# Side-chain swaps in a minibinder against a BrnT family toxin

The target is a BrnT family toxin from Rhodobium: MRFLESQEFPEFEWNERKSESNLEKHGFDFDDAISVFEQPHLVDPCDFPDEERLLAIGLLEGVEIAVIYTIRNQNCRVISARRARKNERRAYHQAIRWLEGEGQDRLGTGQKPDR

The starting design is a 94-residue minibinder: QKDYDFTLKLEGSSEPNNTFVEESKERIEVLIAANAALTEAQHEEFVRQALAILGLEVTPGEVTESHGITLFPFITKKGKKVYINIWDEEPEDQ

Here is the predicted structure of the unmutated complex.
């Protein structure tokens, strides 16, 4: 698991019906969800055959969300998005705390936030 | 590529669960967006319903789970890969 301050993509793509359903179910669509890439976020690989998929954990308007995506021809394809699960929120905040300690403290733990 | 959607529901429930199909030359990918945390039997029920709607006879592979998505992989008689993903809600643990 790695932490990014931000990541840019030339374009985003997604299944529009999935995005509309996400808005109804979770209160945000994929156009909202991609804002996590403009802010500090965690990235972790997902288990999926035939294609590398990634999970981004970050903030949407102060709320932790999880976005599953893949990179196709340098573009970000959003696969799904939801509110972050309890362990994902914990990992996100642990990473933020570690980064703040590394930038401000003389000593960190020396471990990256991959648990 | 052929994309479409429908709804599934558990036996005895009227609550629809949106289901999305994305078909390409390489594979058929199904995402079942469940509205609740599901038991293993309920996962199997949704998989059966999806396969019946798709009209596919398949051989199952090893089921996996990653980041709240349970993947049921299959292969058709013609060798085409079918991935049925169930994304359900996190169980309440408060």
């Amino acid at each position: 698991m790695r932490f990014l301050e931000s990541q840019e993509f030339p374009e985003f793509e997604w299944n529009e019906r999935k995005s509309e359903s996400n808005l109804e179910k979770h209160g945000f669509d994929f156009d909202d969800a991609i804002s996590v890439f403009e802010q500090p976020h965690l990235v972790d690989p997902c288990d999926f055959p035939d294609e590398e998929r990634l999970l981004a954990i970050g903030l949407l308007e102060g709320v932790e969300i999880a976005v599953i995506y893949t990179i196709r021809n340098q573009n970000c394809r959003v696969i799904s998005a939801r509110r972050a699960r309890k362990n994902e929120r914990r990992a996100y905040h642990q990473a933020i705390r570690w980064l703040e300690g590394e930038g401000q403290d003389r000593l960190g733990t020396g471990q990256k936030p991959d648990r | 590529q052929k994309d479409y959607d429908f709804t599934l529901k558990l036996e005895g429930s009227s609550e629809p669960n949106n289901t999305f199909v994305e078909e390409s030359k390489e594979r058929i990918e199904v995402l079942i967006a469940a509205n609740a945390a599901l038991t293993e039997a309920q996962h199997e029920e949704f998989v059966r319903q999806a396969l019946a709607i798709l009209g596919l006879e398949v051989t199952p592979g090893e089921v996996t789970e990653s980041h709240g998505i349970t993947l049921f992989p299959f292969i058709t008689k013609k060798g085409k890969k079918v991935y049925i993903n169930i994304w359900d809600e996190e169980p309440e643990d408060q």

The target site includes a helix carrying Arg17, Lys18, Ser21 and Lys25, an acidic loop around Phe48, and strands bearing Ile68, Ser80 and Arg82. All structures and outcomes here are computed from models of the interface, not measured. Every swap is in the binder, and each variant is compared with its parent, the best design so far.

## W87E

Trp87, on a binder strand, lies against target Ser80, Ala81 and Arg82. Can glutamate take its place?

Prediction: The swap is expected to hurt badly, with no reliable binding pose. Losing the ring's broad surface probably costs more than the charge repays here.

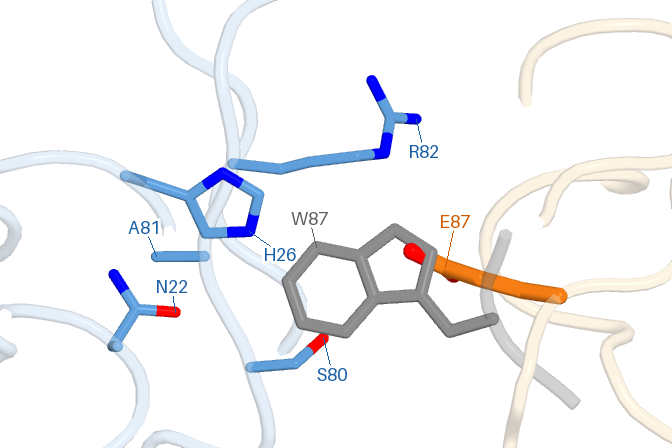
W87E, old side chain gray and new orange, with target Ser80, Ala81 and Arg82 in blue. Only one of the repeated predictions is pictured each time, with dashes for its possible hydrogen bonds; a bond that most other predictions lack is treated as absent in the text.

## K81R

Binder Lys81 forms a salt bridge with target Asp50. What does arginine change?

Prediction: The variant comes out about level, and the parent stays. Arginine makes the same bridge, so either positive side chain seems adequate.

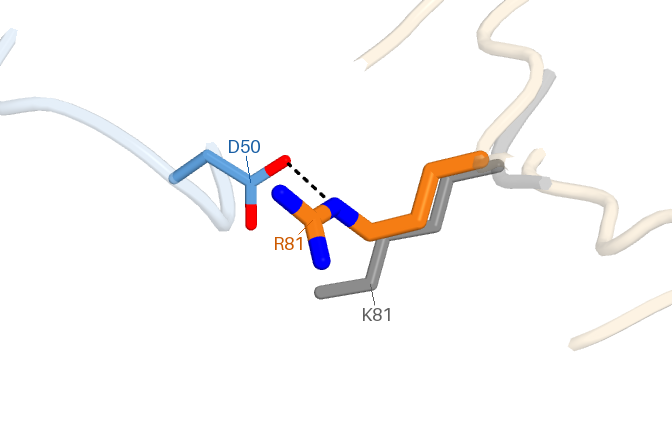
K81R with target Asp50.

## E65I and I69D

Binder Glu65 grazes target Asp47, while Ile69 rests against target Ile68. What if polar and nonpolar trade places?

Prediction: The pair falls far behind, without a dependable pose. Aspartate against a hydrophobic partner is a plausible cause, though the swaps cannot be separated.

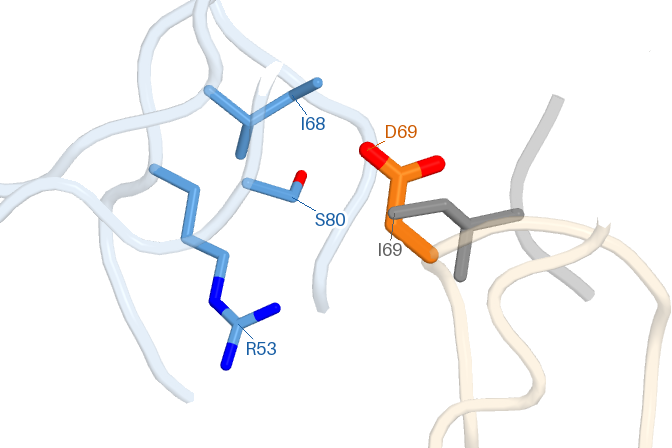
I69D with target Arg53, Ile68 and Ser80.

## F20W

Binder Phe20 sits against Arg17, Lys18 and Ser21 of the target helix. Does a larger ring suit this spot?

Prediction: Tryptophan is expected to hurt greatly, and the binder finds no convincing placement. The space may fit phenylalanine closely.

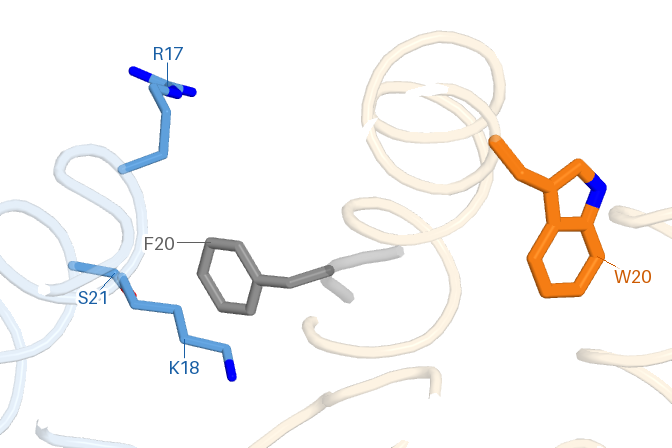
F20W laid onto the parent's pose, with target Arg17, Lys18 and Ser21.

## P91Y

Pro91, in the binder's tail, has no lasting target contact. What does tyrosine bring?

Prediction: This variant comes out behind. Tyrosine only brushes target Arg85, and proline's stiffness may have helped position the tail.

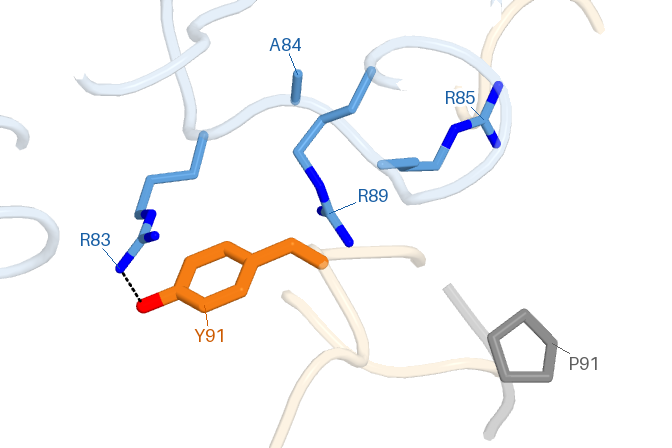
P91Y, the parent laid onto the new pose, with target Arg83, Ala84 and Arg85.

## F20D and E65R

Binder Phe20 meets target Arg17, Lys18 and Ser21, and Glu65 skims target Asp47. How do charges opposite to their neighbours' fare?

Prediction: The pair is expected to hurt severely, leaving no credible pose. Lost ring packing may be responsible, but this variant does not isolate it.

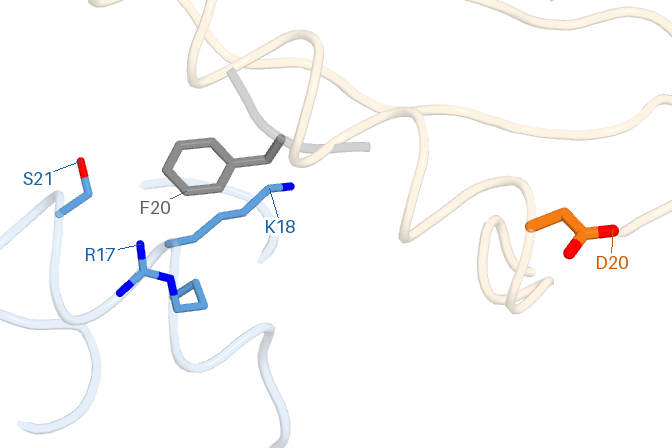
F20D laid onto the parent's pose, with target Arg17, Lys18 and Ser21.

## T64S

Thr64, on a binder strand, makes no steady contact with the target. Does removing its methyl group matter?

Prediction: Serine comes out ahead, and this variant becomes the parent. It makes no steady contact either, so the contacts leave the gain unexplained.

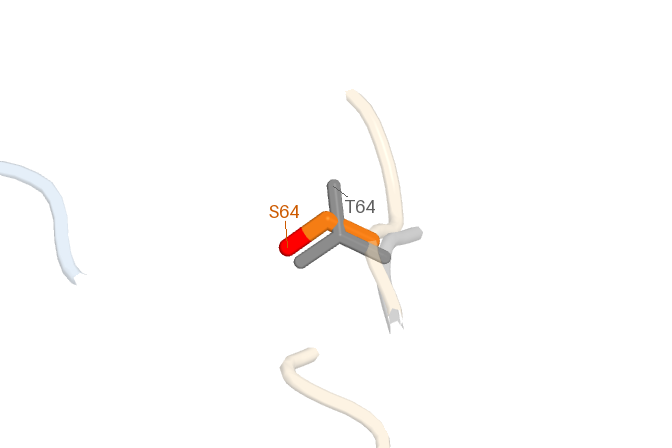
T64S, with no target residue close enough to draw.

## D93H

Asp93, in the binder's tail, lightly touches target Lys86. What happens with histidine?

Prediction: The swap is expected to hurt. Histidine keeps no regular contact, and a loose attraction to the lysine is probably lost.

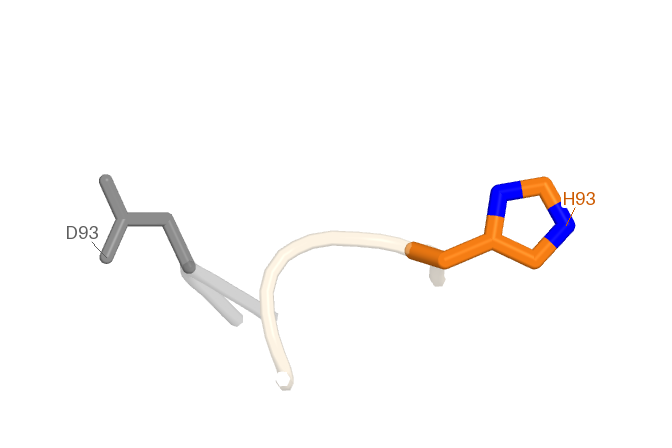
D93H, the parent laid onto the new pose, with no target residue nearby.

## N85L and W87E

Binder Asn85 just reaches target Phe48, and Trp87 covers target Ile68, Ser80, Ala81 and Arg82. How do leucine and glutamate do together?

Prediction: The pair comes out ahead and joins Ser64 in the new parent. Leu85 packs against Phe48, while Glu87 hydrogen-bonds to Ser80 and forms a salt bridge with Arg82. Binder Arg27 also gains contact with Phe48, as Glu29 loses it.

W87E alone did badly in the starting design, so context matters. Leucine's hydrophobic packing may secure a pose in which glutamate finds its partners. However, N85L is not tested alone, and this parent also carries T64S.

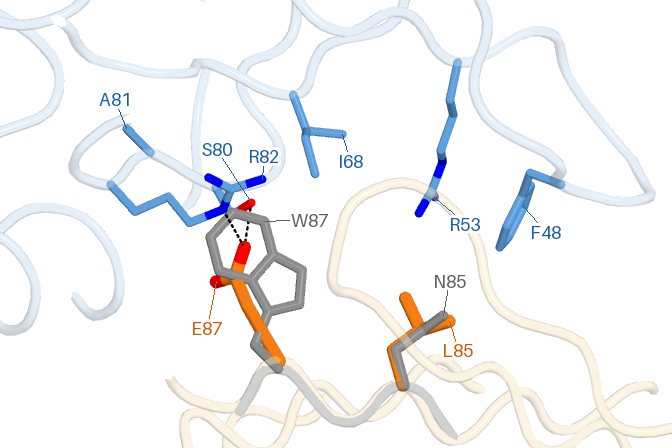
N85L and W87E with target Phe48, Ile68, Ser80 and Arg82.

## E29M and E90G

Binder Glu29 pairs with target Arg53. Glu90 lies against target Arg85 and hydrogen-bonds to the backbone of target Lys86. Are these acids replaceable?

Prediction: The variant lands far behind. Met29 packs against Phe48 and Arg53 without the salt bridge, and Gly90 loses hold. Binder Glu22 also gives up target Asn15 and Lys18 while gaining Arg72. The new contacts apparently do not repay the losses, and either swap could be responsible.

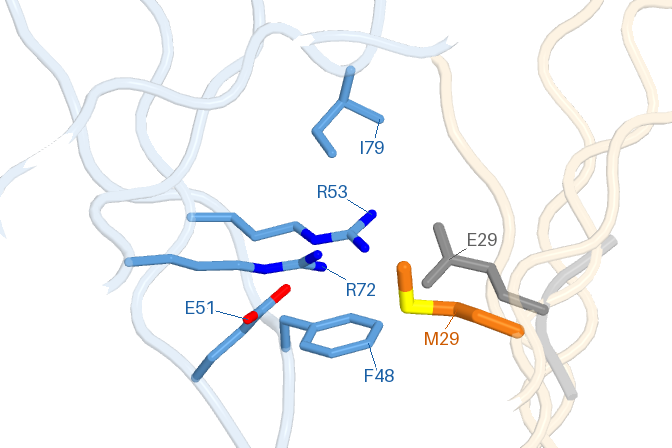
E29M with target Phe48, Glu51 and Arg53.

## D3T and A52E

Binder Asp3 grazes target Asn15 and Arg17, while helical Ala52 has no stable target contact. What do threonine and glutamate do?

Prediction: Little difference is expected, and neither is kept. Thr3 still brushes Asn15, Glu52 finds no partner, and binder Ser66 adds contact with target Cys46. These peripheral changes seem tolerable together.

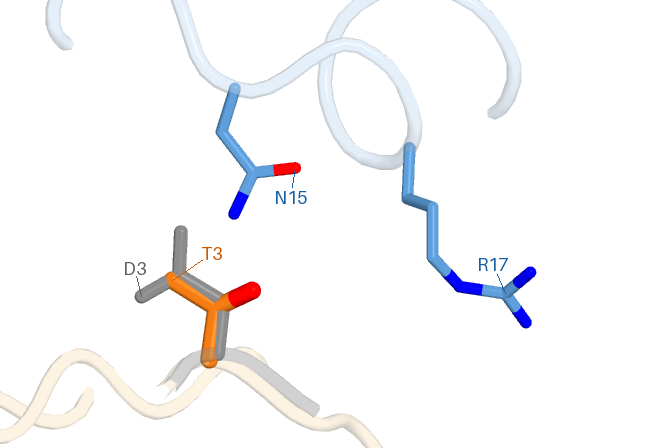
D3T with target Asn15 and Arg17.

## E29M and S66K

Binder Glu29 bridges to target Arg53, and Ser66 nestles against target Asp47, hydrogen-bonding to its backbone. How do methionine and lysine compare?

Prediction: Together they are expected to hurt greatly. Met29 contacts Phe48, and Lys66 leaves Asp47 for a salt bridge with target Asp44 and a hydrogen bond to target Pro45's backbone. Both E29M variants lose the Arg53 bridge, which suggests it matters, though each carries a second swap.

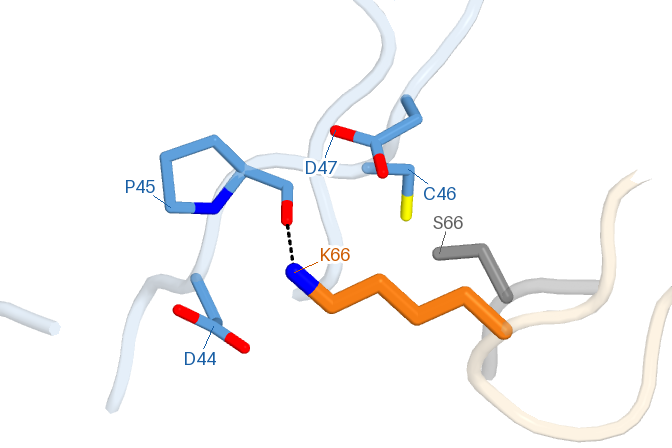
S66K with target Asp44, Pro45, Cys46 and Asp47.

## F20D

Binder Phe20 still rests on target Arg17, Lys18 and Ser21. What does aspartate do by itself?

Prediction: It comes out far behind, with no trustworthy pose. Arginine and lysine have long hydrocarbon stems, and covering these probably matters more here than matching their charge.

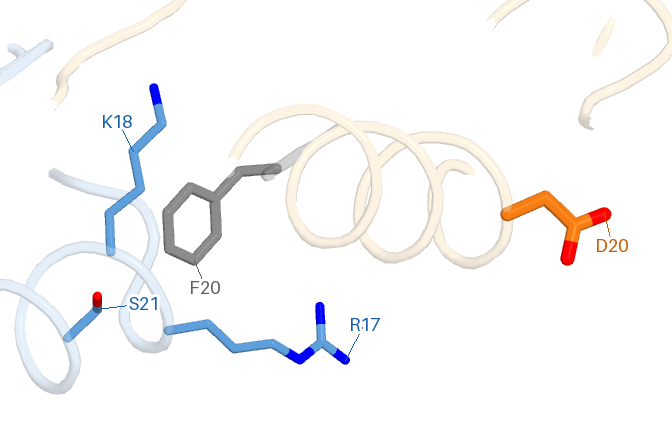
F20D laid onto the parent's pose, with target Arg17, Lys18 and Ser21.

## F20E and E90A

Binder Phe20 contacts the same target helix, and Glu90 holds target Arg85 and the Lys86 backbone. What about glutamate at 20 and alanine at 90?

Prediction: A large setback is expected, and the pose is uncertain. This fits a need for phenylalanine, although removing Glu90 may contribute.

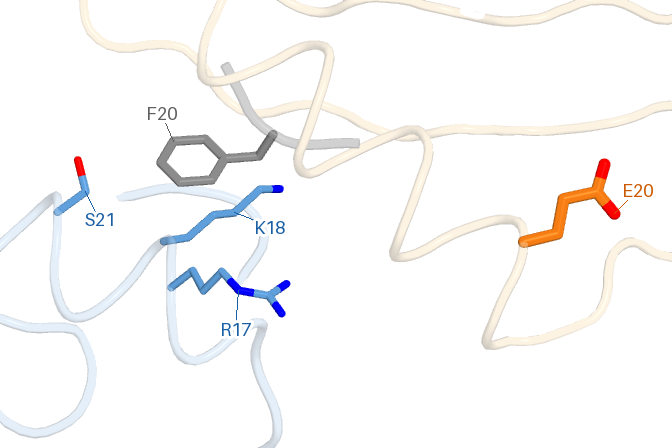
F20E laid onto the parent's pose, with target Arg17, Lys18 and Ser21.

## F20Y

Binder Phe20 presents a bare ring to target Arg17, Lys18 and Ser21. What does a hydroxyl add?

Prediction: Tyrosine comes out far behind. It still packs against Arg17 and Lys18, and it hydrogen-bonds to Ser21. But binder Glu22 loses target Asn15 and Lys18, and Glu87 loses its bridge to target Arg82. Despite new salt bridges elsewhere, accommodating the hydroxyl seems to disturb the wider fit.

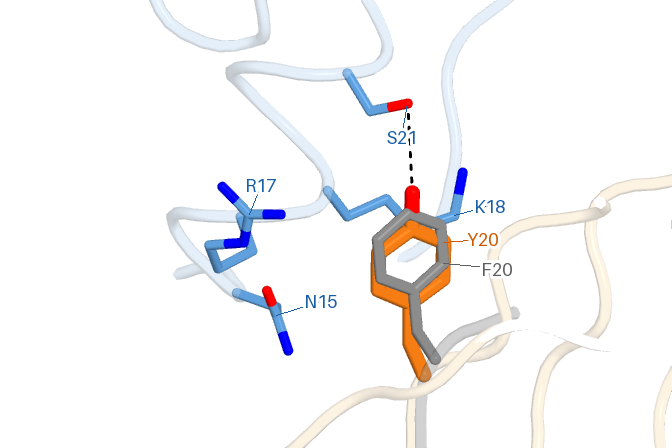
F20Y with target Asn15, Arg17, Lys18 and Ser21.

## Y4I

Tyr4, on the binder's first strand, makes glancing contact with target Arg17. Will isoleucine serve?

Prediction: The swap is expected to hurt. Ile4 has no steady contact, and binder Asp88 and Asp93 lose salt bridges to target Arg85 and Lys86, respectively. A shift in the pose might explain these distant losses.

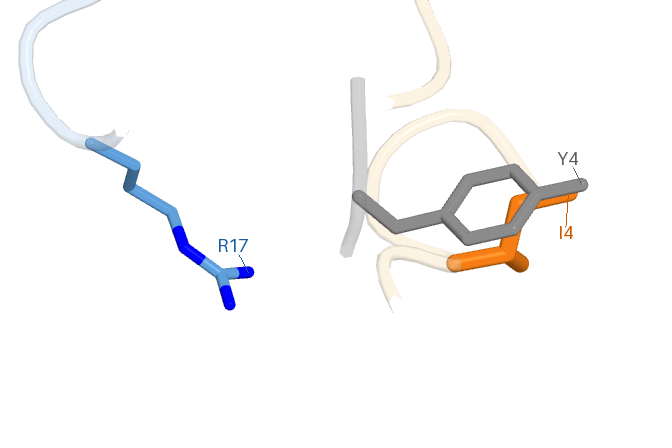
Y4I with target Arg17.

## D3L

Binder Asp3 lightly touches target Asn15 and Arg17. How does leucine fare?

Prediction: It falls far behind, with no reliable pose. Since threonine was tolerated alongside A52E, a small polar residue may be preferred, but such light contacts hardly explain the size of the loss.

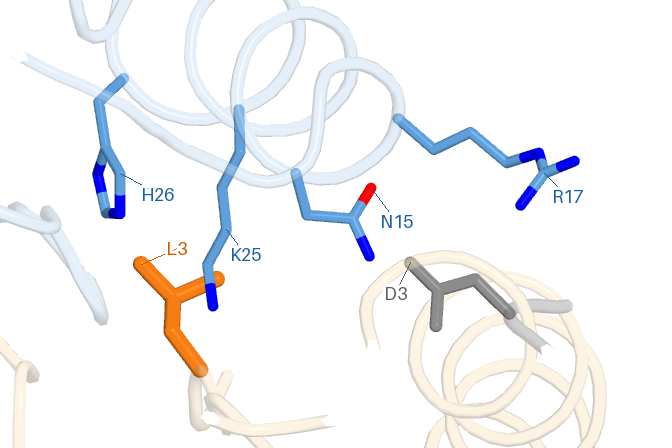
D3L laid onto the parent's pose, with target Asn15, Arg17 and Lys25.

## F20W and E87D

Binder Phe20 lies on target Arg17, Lys18 and Ser21, while Glu87 engages target Ser80 and Arg82. What follows from a larger ring and a shorter acid?

Prediction: The pair is expected to hurt badly, and no convincing pose emerges. F20W alone did likewise earlier, so aspartate's own effect remains unknown.

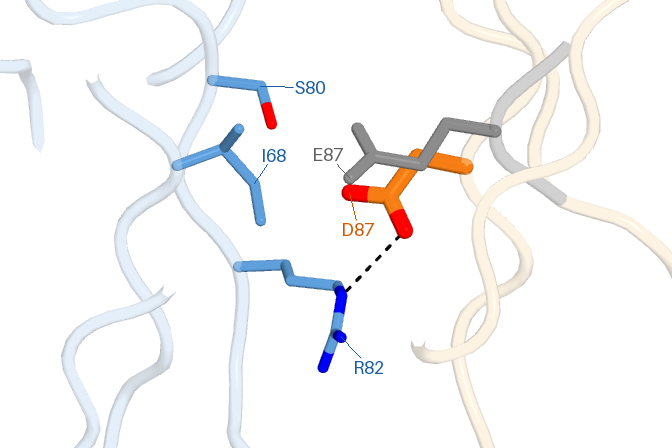
E87D with target Ile68, Ser80 and Arg82.

## What this target wants

The best design carries T64S, N85L and W87E. It comes out far ahead of the start in the prediction, with a confidently modelled interface.

Its sequence is: QKDYDFTLKLEGSSEPNNTFVEESKERIEVLIAANAALTEAQHEEFVRQALAILGLEVTPGEVSESHGITLFPFITKKGKKVYILIEDEEPEDQ

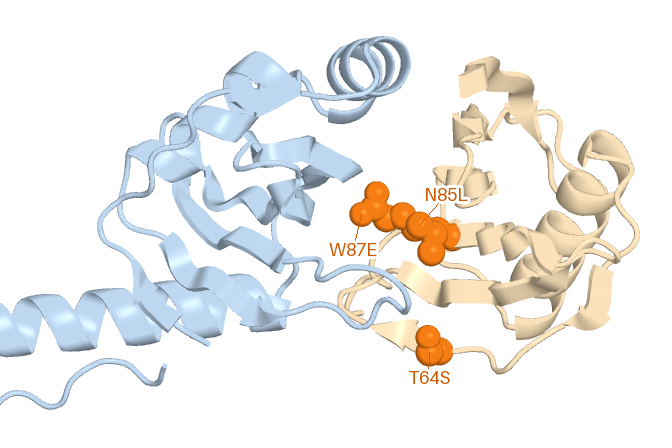
The whole complex, target pale blue and binder pale orange, with the changed side chains as orange spheres.

Against the target helix, the predictions favor phenylalanine at binder position 20, since every larger or more polar replacement tried does much worse. Around target Phe48, they favor the hydrophobic set of binder Leu71, Tyr83 and Leu85, with Ile69 meeting target Ile68. Glu87 suits target Ser80 and Arg82, but is favored only alongside Leu85 and Ser64.

Charge pairs surround this packing. Binder Asp5, Glu22 and Glu29 meet target Arg17, Lys18 and Arg53, respectively, and the acidic tail meets target Lys25, Arg85 and Lys86. Target Asp50 accepts lysine or arginine at binder position 81. Binder Ser66 and His67 hydrogen-bond along target residues 44 to 47, although neither is tested alone.

The predictions argue against trading close packing for charge alone, stripping acids from position 29 or the tail, and assuming that lightly contacting residues such as Asp3, Tyr4 and Pro91 are free to change.